Mutating a minibinder against an anti-sigma factor antagonist

The target is an anti-sigma factor antagonist from Micromonosporaceae.

Target sequence: MVTCVAAHLRIAVDASGPSAVVTVGGDLDYPMADTLGRTIDELLGTGPAAVVVDLAGLTFIDSTGLSVLVHAWRKGIESGTPVRLRGQPPFVAAILDITGISELFARQVSRATADPGSATA

Starting binder sequence: SSSDRREMKRLHRQISRLMRQFKRMYDKMAEDDDDETREELEEIRRELRKAFKKYLELFLEEEEEED

Computed backbone of the complex, before any changes:
């Protein structure tokens, strides 16, 4: 397990299993949001079954943090590796819904696990 | 482009302000559910969605240029 601590942001990585889990605590904002983005990019490069971003410890997220999540979604699509979010605190979940980011991640999971026909039934 | 970067910085500041306002009103709504707070929250929600949509469009253009 690898832990990276930057000002007001904690990132812990557990890549011991087939999926890599990235646990995030604190405020996901500038300037430390880039650290999370680089961490996810590196994990995607190792070829895990999935990258799971655990948001249960988040206290706040800003536009830079949101952009990091969008970047991770895009890179997951490009690598063919699902990127999943979990544990979103209610406020964070509300923000992800308002911005449309939850829909991006929902489509990724649906396409990875569902028959294309089921999305339009 | 430098014009896109300037607009992204402007939107970043705007979105940051809106997200803090949303957080404050969101917490207030959880403690004291009233119509005025609900209406203000919906207005902030619309503003945030509009601003982030534009920010995301520019952000994804910059990512494509780098890739």
């Amino acid at each position: 397990m690898v832990t990276c601590v930057a000002a007001h942001l904690r990132i812990a990585v557990d890549a011991s299993g087939p999926s890599a889990v990235v646990t995030v605590g604190g405020d996901l904002d500038y300037p430390m949001a880039d650290t999370l983005g680089r961490t996810i990019d590196e994990l995607l490069g190792t070829g895990p079954a999935a990258v799971v971003v655990d948001l249960a410890g988040l206290t706040f997220i800003d536009s830079t943090g949101l952009s990091v999540l969008v970047h991770a979604w895009r890179k997951g699509i490009e690598s063919g590796t699902p990127v999943r979010l979990r544990g979103q605190p209610p406020f964070v979940a509300a923000i992800l819904d308002i911005t449309g980011i939850s829909e991006l991640f929902a489509r990724q999971v649906s396409r990875a696990t569902a028959d294309p026909g089921s999305a339009t039934a | 482009s430098s014009s896109d970067r300037r607009e992204m910085k402007r939107l970043h500041r705007q979105i940051s302000r809106l997200m803090r306002q949303f957080k404050r009103m969101y917490d207030k709504m959880a403690e004291d559910d009233d119509d005025e707070t609900r209406e203000e929250l919906e207005e902030i929600r619309r503003e945030l969605r509009k601003a982030f949509k534009k920010y995301l469009e520019l952000f994804l253009e910059e990512e494509e240029e780098e890739d």

All structures and binding effects described here are computed, and none has been measured.

The first mutant combines S16K, F59T and E63W. In the starting binder, Ser16 grazes the target's Ser63, Phe59 rests against its His71, and Glu63 forms a salt bridge with its Arg74. Predicted affinity is lower, and the starting design remains the current lead. Trp63 lies against the target's Val70 and Arg74, but neither Lys16 nor Thr59 finds a steady partner. Threonine may be too short to replace the ring at 59, though the effects of the mutations cannot be separated.

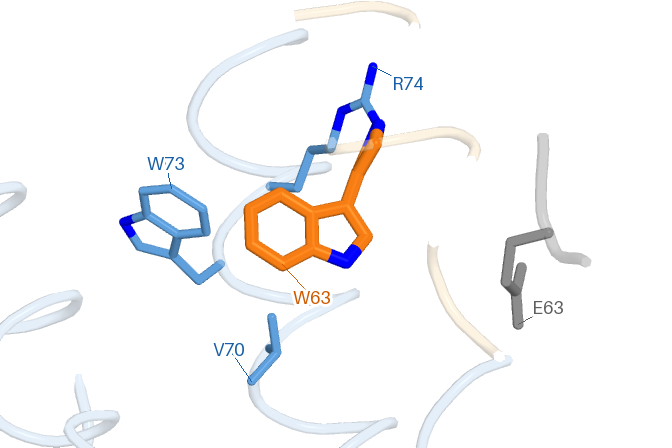
E63W near the target's Val70, Trp73 and Arg74, with the old binder laid onto the new pose, the old side chain gray, the new one orange and target residues blue. Dashes in these pictures mark polar contacts in a single prediction; a bond that most other predictions lack is treated as absent in the text.

E64Y replaces a glutamate in the binder's second helix that only brushes the target's Arg74. By the model's reckoning, this mutant binds about as well as the current lead, and it is not kept. Tyr64 makes no lasting contact, so the position probably lies outside the working interface.

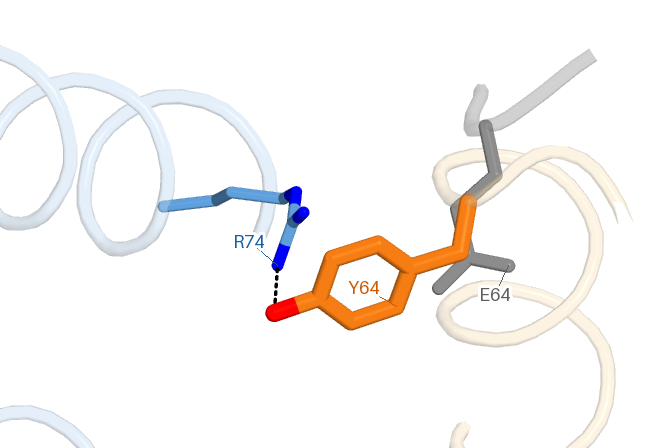
E64Y beside the target's Arg74.

R45L and L48E change second-helix residues that both lean on the target's Ile98. The predicted effect on affinity is severely detrimental, and the pair is discarded. The mutant cannot be placed reliably on the target, so its contacts are unknown. A carboxylate at 48 would plausibly be costly to bury against isoleucine, although R45L may contribute.

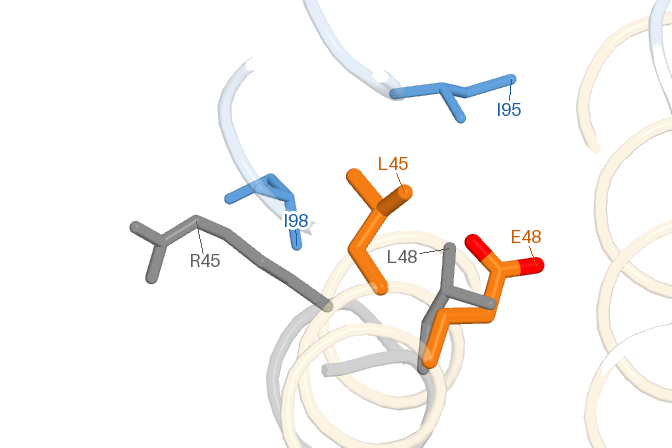
L48E and R45L with the target's Ile95 and Ile98.

Next come F22Y and F59M. Phe22, in the binder's first helix, sits among the target's Phe91, Ala94, Ile95 and Ile98, while Phe59 meets its His71. These mutations are predicted to make the binder more potent, and the mutant becomes the current lead. Tyr22 retains those neighbors except Ala94, and Met59 settles against the target's Ser67 and Val70. Flexible methionine may fit this surface better than a rigid ring, but either mutation could account for the gain.

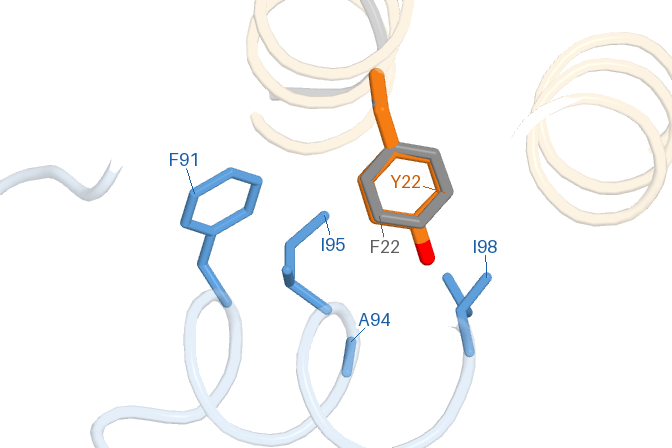
F22Y among the target's Phe91, Ala94, Ile95 and Ile98.

Y26L, L60Y and E63Q are tried together. The binder's Tyr26 touches the target's Phe91, Leu60 touches its Arg74, and Glu63 pairs with Arg74 while hydrogen bonding to His71. Computed binding drops, and the current lead stands. Tyr60 stays against Arg74 and Gln63 hydrogen bonds to it, but Leu26 loses hold of Phe91. The binder also loses hydrogen bonds from His12 to the target's Thr64 and from Ser16 to its Ser63, along with the contact between Tyr22 and Ile95. This suggests that the first helix sits less snugly.

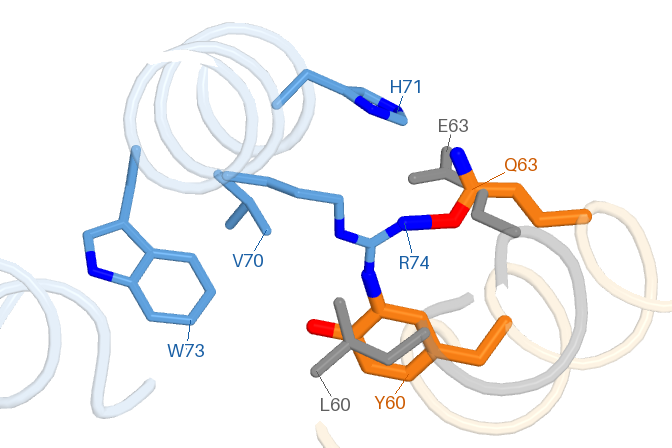
E63Q and L60Y near the target's Val70, His71, Trp73 and Arg74.

Another mutant carries H12L, Y26M and F52L. The binder's His12 hydrogen bonds to the target's Ser63 and Thr64, Tyr26 meets its Phe91, and Phe52 nestles against its Leu66, Thr99 and Ile101. Predicted affinity is far lower than that of the current lead, which is retained. Met26 still reaches Phe91, but Leu12 keeps only a backbone hydrogen bond and contact with Ser63, and Leu52 falls short of Leu66. Lost polar bonding and a less well filled hydrophobic patch are both plausible causes.

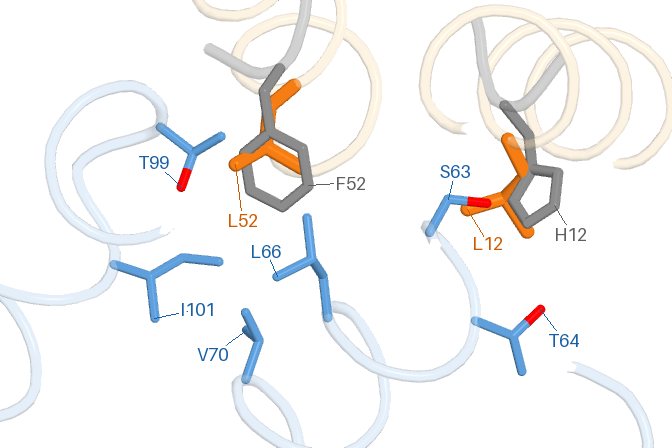
F52L and H12L with the target's Ser63, Thr64, Leu66, Val70, Thr99 and Ile101.

M19I alters a first-helix residue surrounded by the target's Ile61, Asp62, Leu66 and Ile95. The model rates this mutant a stronger binder, and it takes over as the current lead. Ile19 keeps Asp62 and Ile95 and trades the others for the target's Phe60, while the binder's Phe52 gains contact with Val70. The shorter, branched side chain may let both helices seat more closely, and it has less flexibility to lose on binding.

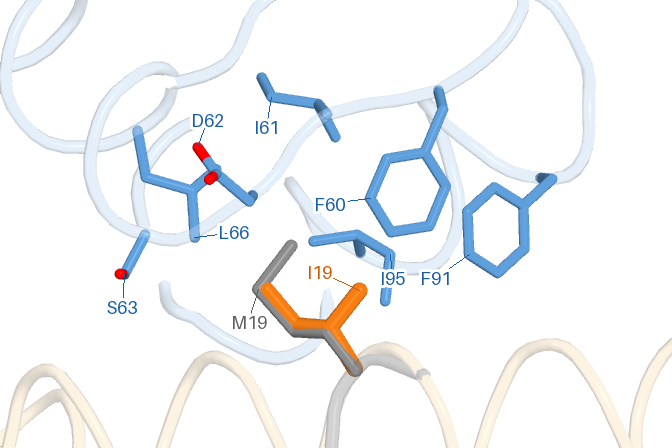
M19I among the target's Phe60, Ile61, Asp62, Leu66 and Ile95.

S16T and K23L also fall in the first helix, where Ser16 hydrogen bonds to the target's Ser63 and Lys23 lies along its Phe60 and Phe91. The expected effect on affinity is strongly detrimental, and neither is kept. Leu23 touches the same rings and the binder's Tyr22 regains the target's Ala94, but Thr16 rests against Asp62 without bonding to Ser63. The missing hydrogen bond may matter, as may the loss of lysine's charge or reach.

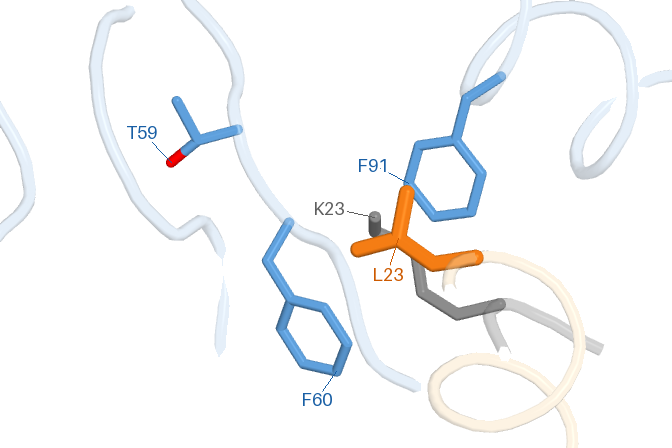
K23L beside the target's Thr59, Phe60 and Phe91.

E63Q is now tested alone. The binder's Glu63 forms a salt bridge with the target's Arg74 but also lies near its like-charged Glu78. The mutation is predicted to leave the binder about equally potent, so glutamate stays. Gln63 hydrogen bonds to the target's His71 and Arg74. Attraction and repulsion disappear together and may roughly cancel, which hints that Y26L or L60Y caused the earlier decline.

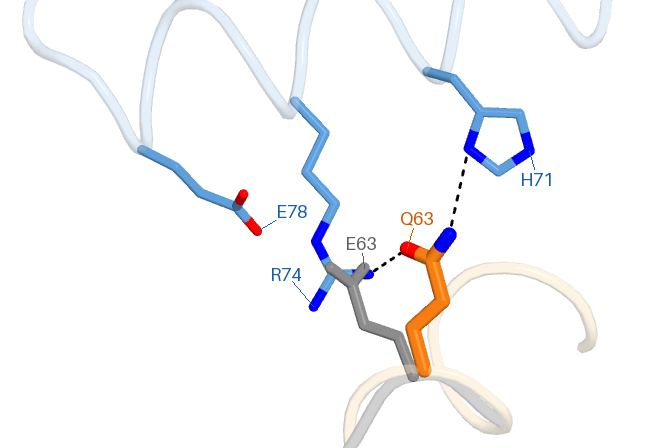
E63Q with the target's His71, Arg74 and Glu78.

F52R and E63D replace the binder's ring against the target's Leu66, Val70, Thr99 and Ile101 and shorten its acid facing Arg74. Modelled binding falls sharply, and the current lead is unchanged. Arg52 retains only Thr99, and Asp63 has no steady partner. The binder's His12 also loses its backbone hydrogen bond to the target's Ser63, and Ser16 loses its bond to that residue. Since the salt bridge appears dispensable, a charge in the hydrophobic patch is the likelier cause.

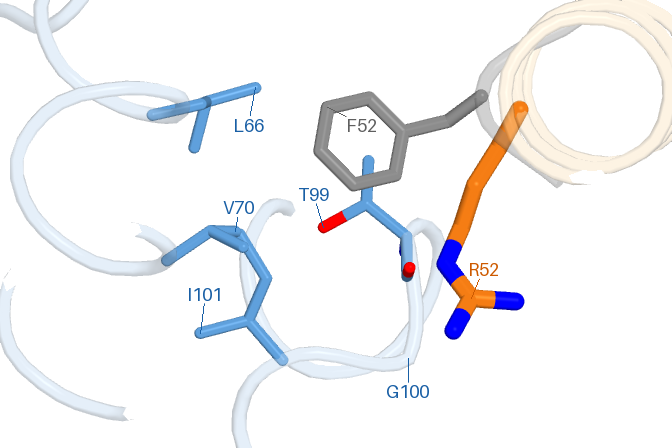
F52R with the target's Leu66, Val70, Thr99 and Ile101.

Y22W enlarges the binder's ring that meets the target's Phe91, Ile95 and Ile98. Predicted affinity is much lower, and tyrosine stays. Trp22 keeps these neighbors and adds Ala94, so the contacts alone do not explain the loss. The indole may be too bulky to fit without strain.

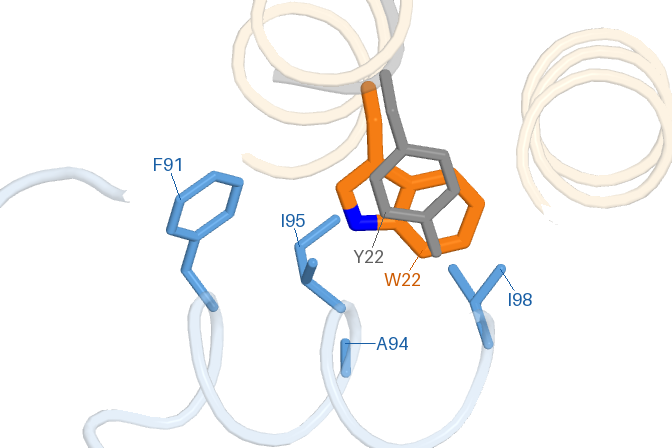
Y22W among the target's Phe91, Ala94, Ile95 and Ile98.

The next mutant joins I15V, Y22R and E64A. The binder's Ile15 touches the target's Ser63, Tyr22 occupies the patch around its Ile95, and Glu64 has no regular partner. By the model's reckoning this is a far weaker binder than the current lead, and it is set aside. No trustworthy bound arrangement emerges. Arginine among nonpolar side chains is the leading suspect, though trimming Ile15 may add to the damage.

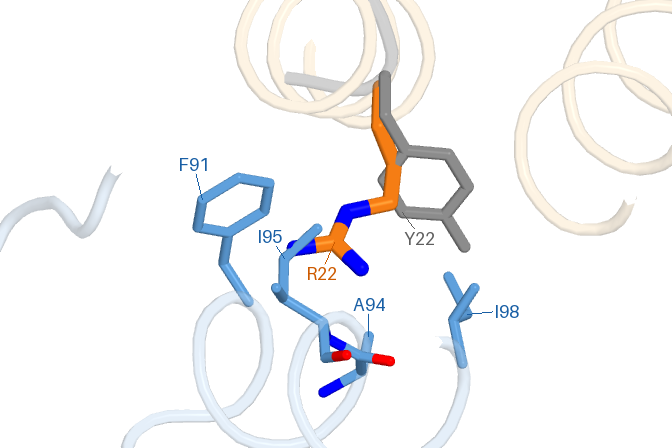
Y22R with the target's Phe91, Ala94, Ile95 and Ile98, the mutant laid onto the earlier design's pose.

H12F, I19F and R45H follow. The binder's His12 hydrogen bonds to the target's Ser63 and Thr64, Ile19 contacts its Phe60, Asp62 and Ile95, and Arg45 lies against its Ile98. The computed effect on affinity is highly detrimental, and the mutations are dropped. Phe19 and His45 keep their predecessors' neighbors, but Phe12 touches Ser63 without hydrogen bonding. The binder's Ile15 also loses Ser63, and Phe52 loses the target's Val70. The new rings may prop the helices away from the surface while sacrificing polar bonds.

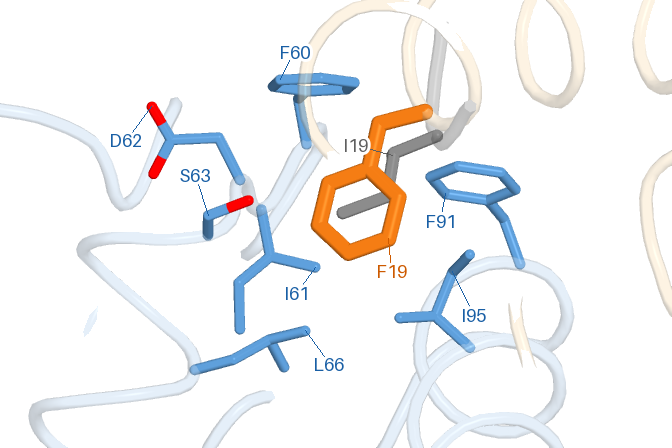
I19F among the target's Phe60, Asp62, Leu66 and Ile95.

S16D, D33G and Y55F span both helices and the loop between them. The binder's Ser16 hydrogen bonds to the target's Ser63, Tyr55 hydrogen bonds to its Ser67, and Asp33, in the loop, makes no steady contact. The combination is predicted to render the binder more potent, and it becomes the current lead. Asp16 bonds to both the side chain and backbone of Ser63, despite lying against the target's negatively charged Asp62. Phe55 rests on Ser67 without a hydrogen bond, and Gly33 stays clear of the target. Aspartate is well suited to accepting a bond from a backbone amide near the start of a helix, where Ser63 sits. That could explain the gain, but no mutant isolates it.

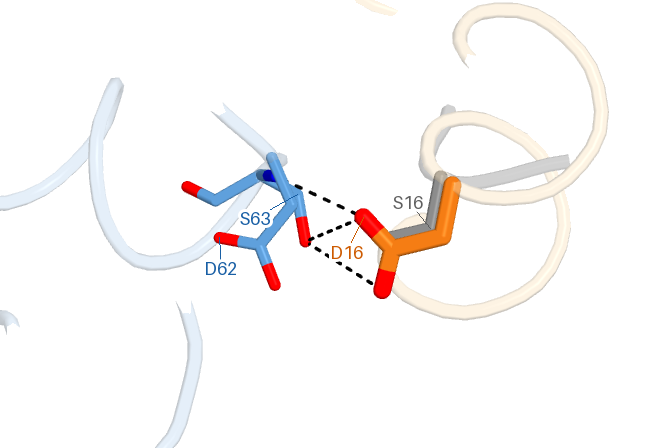
S16D beside the target's Asp62 and Ser63.

R20F, Y26R and E63N act on the binder's Arg20, which skims the target's Phe60, Tyr26, which meets its Phe91, and Glu63, which engages its His71 and Arg74. Predicted binding stays about level, and the current lead is kept. Phe20 makes fuller contact with Phe60, Arg26 lies against Phe91, and Asn63 hardly reaches Arg74. These positions may be tolerant, or small gains and losses may offset each other.

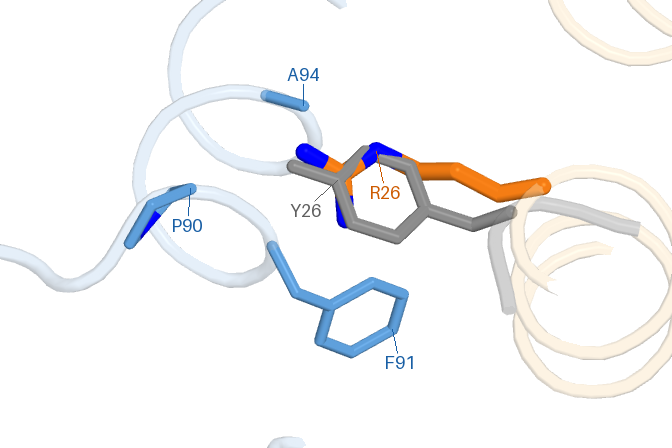
Y26R near the target's Pro90, Phe91 and Ala94.

Y26F removes the hydroxyl from the binder's ring beside the target's Phe91. Computed affinity is similar to that of the current lead, and the mutation is not adopted. Phe26 touches the target's Pro90 as well as Phe91, while the binder's Phe52 loses Val70. The binder's Asp67 also replaces Glu63 as the acid near the target's Glu78. The hydroxyl seems to contribute little.

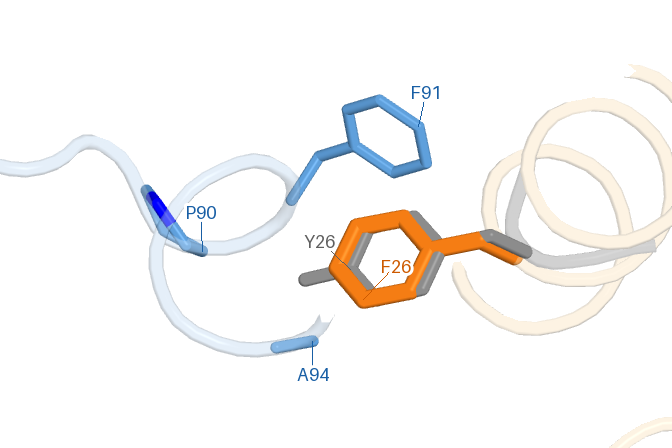
Y26F near the target's Pro90, Phe91 and Ala94.

Y22V, R45I and R49W all concern the target's Ile98. The binder's Tyr22 contacts it along with Phe91 and Ile95, Arg45 rests on it, and Arg49 grazes it. The model judges this mutant a weaker binder than the current lead, and it is passed over. Ile45 and Trp49 both meet Ile98, but Val22 reaches only Ile95. Added hydrophobic surface nearby apparently fails to make up for the missing ring.

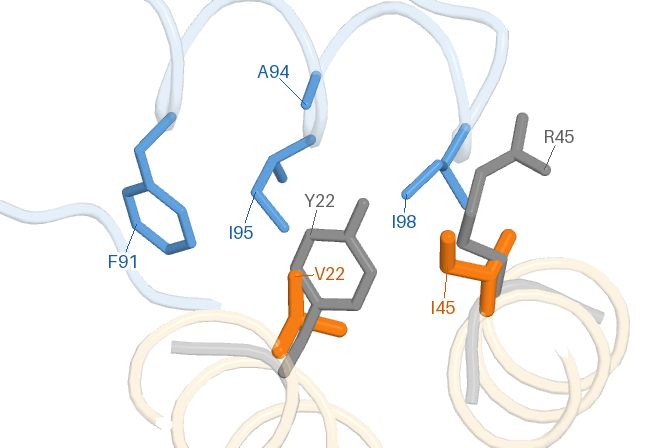
Y22V and R45I with the target's Phe91, Ala94, Ile95 and Ile98.

Y26W, L60Q and E63S change the binder's ring beside the target's Phe91, its leucine brushing Trp73 and Arg74, and its glutamate bonded to His71 and Arg74. Little effect on affinity is expected, and the current lead stays. Trp26 spreads over the target's Pro90, Phe91 and Ala94, Gln60 skims Trp73, and Ser63 of the binder touches Arg74 without a salt bridge. Position 26 seems to have room for an indole, unlike position 22.

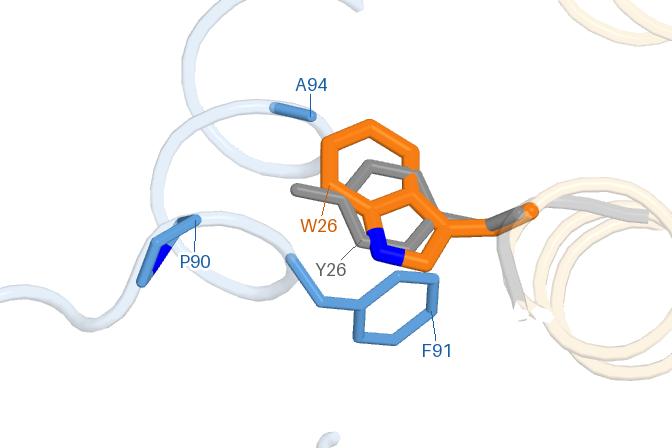
Y26W near the target's Pro90, Phe91 and Ala94.

The best design overall carries S16D, M19I, F22Y, D33G, Y55F and F59M. It is predicted to bind far better than the starting design, with a confidently modelled interface.

Final binder sequence: SSSDRREMKRLHRQIDRLIRQYKRMYDKMAEDGDDETREELEEIRRELRKAFKKFLELMLEEEEEED

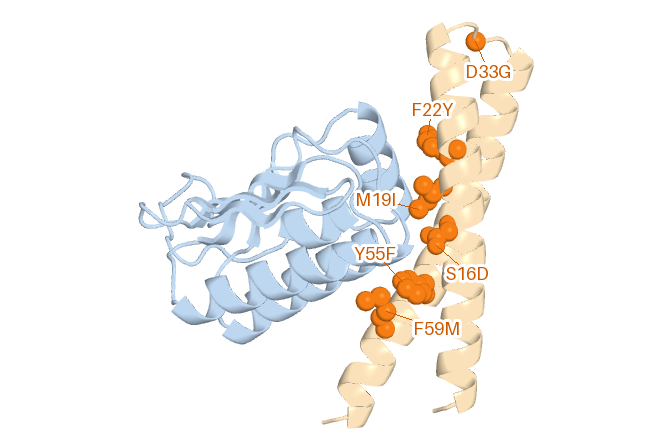
The final complex, with the target pale blue, the binder pale orange and side chains that differ from the start as orange spheres.

The predictions favor a nonpolar center with closely matched side chains. Binder position 19 does best with isoleucine against the target's Phe60 and Ile95, and position 22 with a single aromatic ring against its Phe91, Ile95 and Ile98. Leu48 covers the target's Ile98, and Phe52 fills the patch formed by its Leu66, Val70, Thr99 and Ile101. The binder's Phe55, Leu56 and Met59 extend this surface across the target's Ser67, Val70 and His71. Beside the center, the favored designs hydrogen bond to the target's Ser63 through His12 and Asp16.

The edges appear more forgiving. Binder position 26 accepts aromatic residues or arginine beside the target's Phe91, position 63 can do without its salt bridge, and position 64 seems to matter little. The predictions argue against tryptophan at 22 and, less firmly because the mutations came in combination, against charges at 22, 48 or 52, smaller side chains at 22 or 52, and replacements at 12 or 16 that give up hydrogen bonds to the target's Ser63.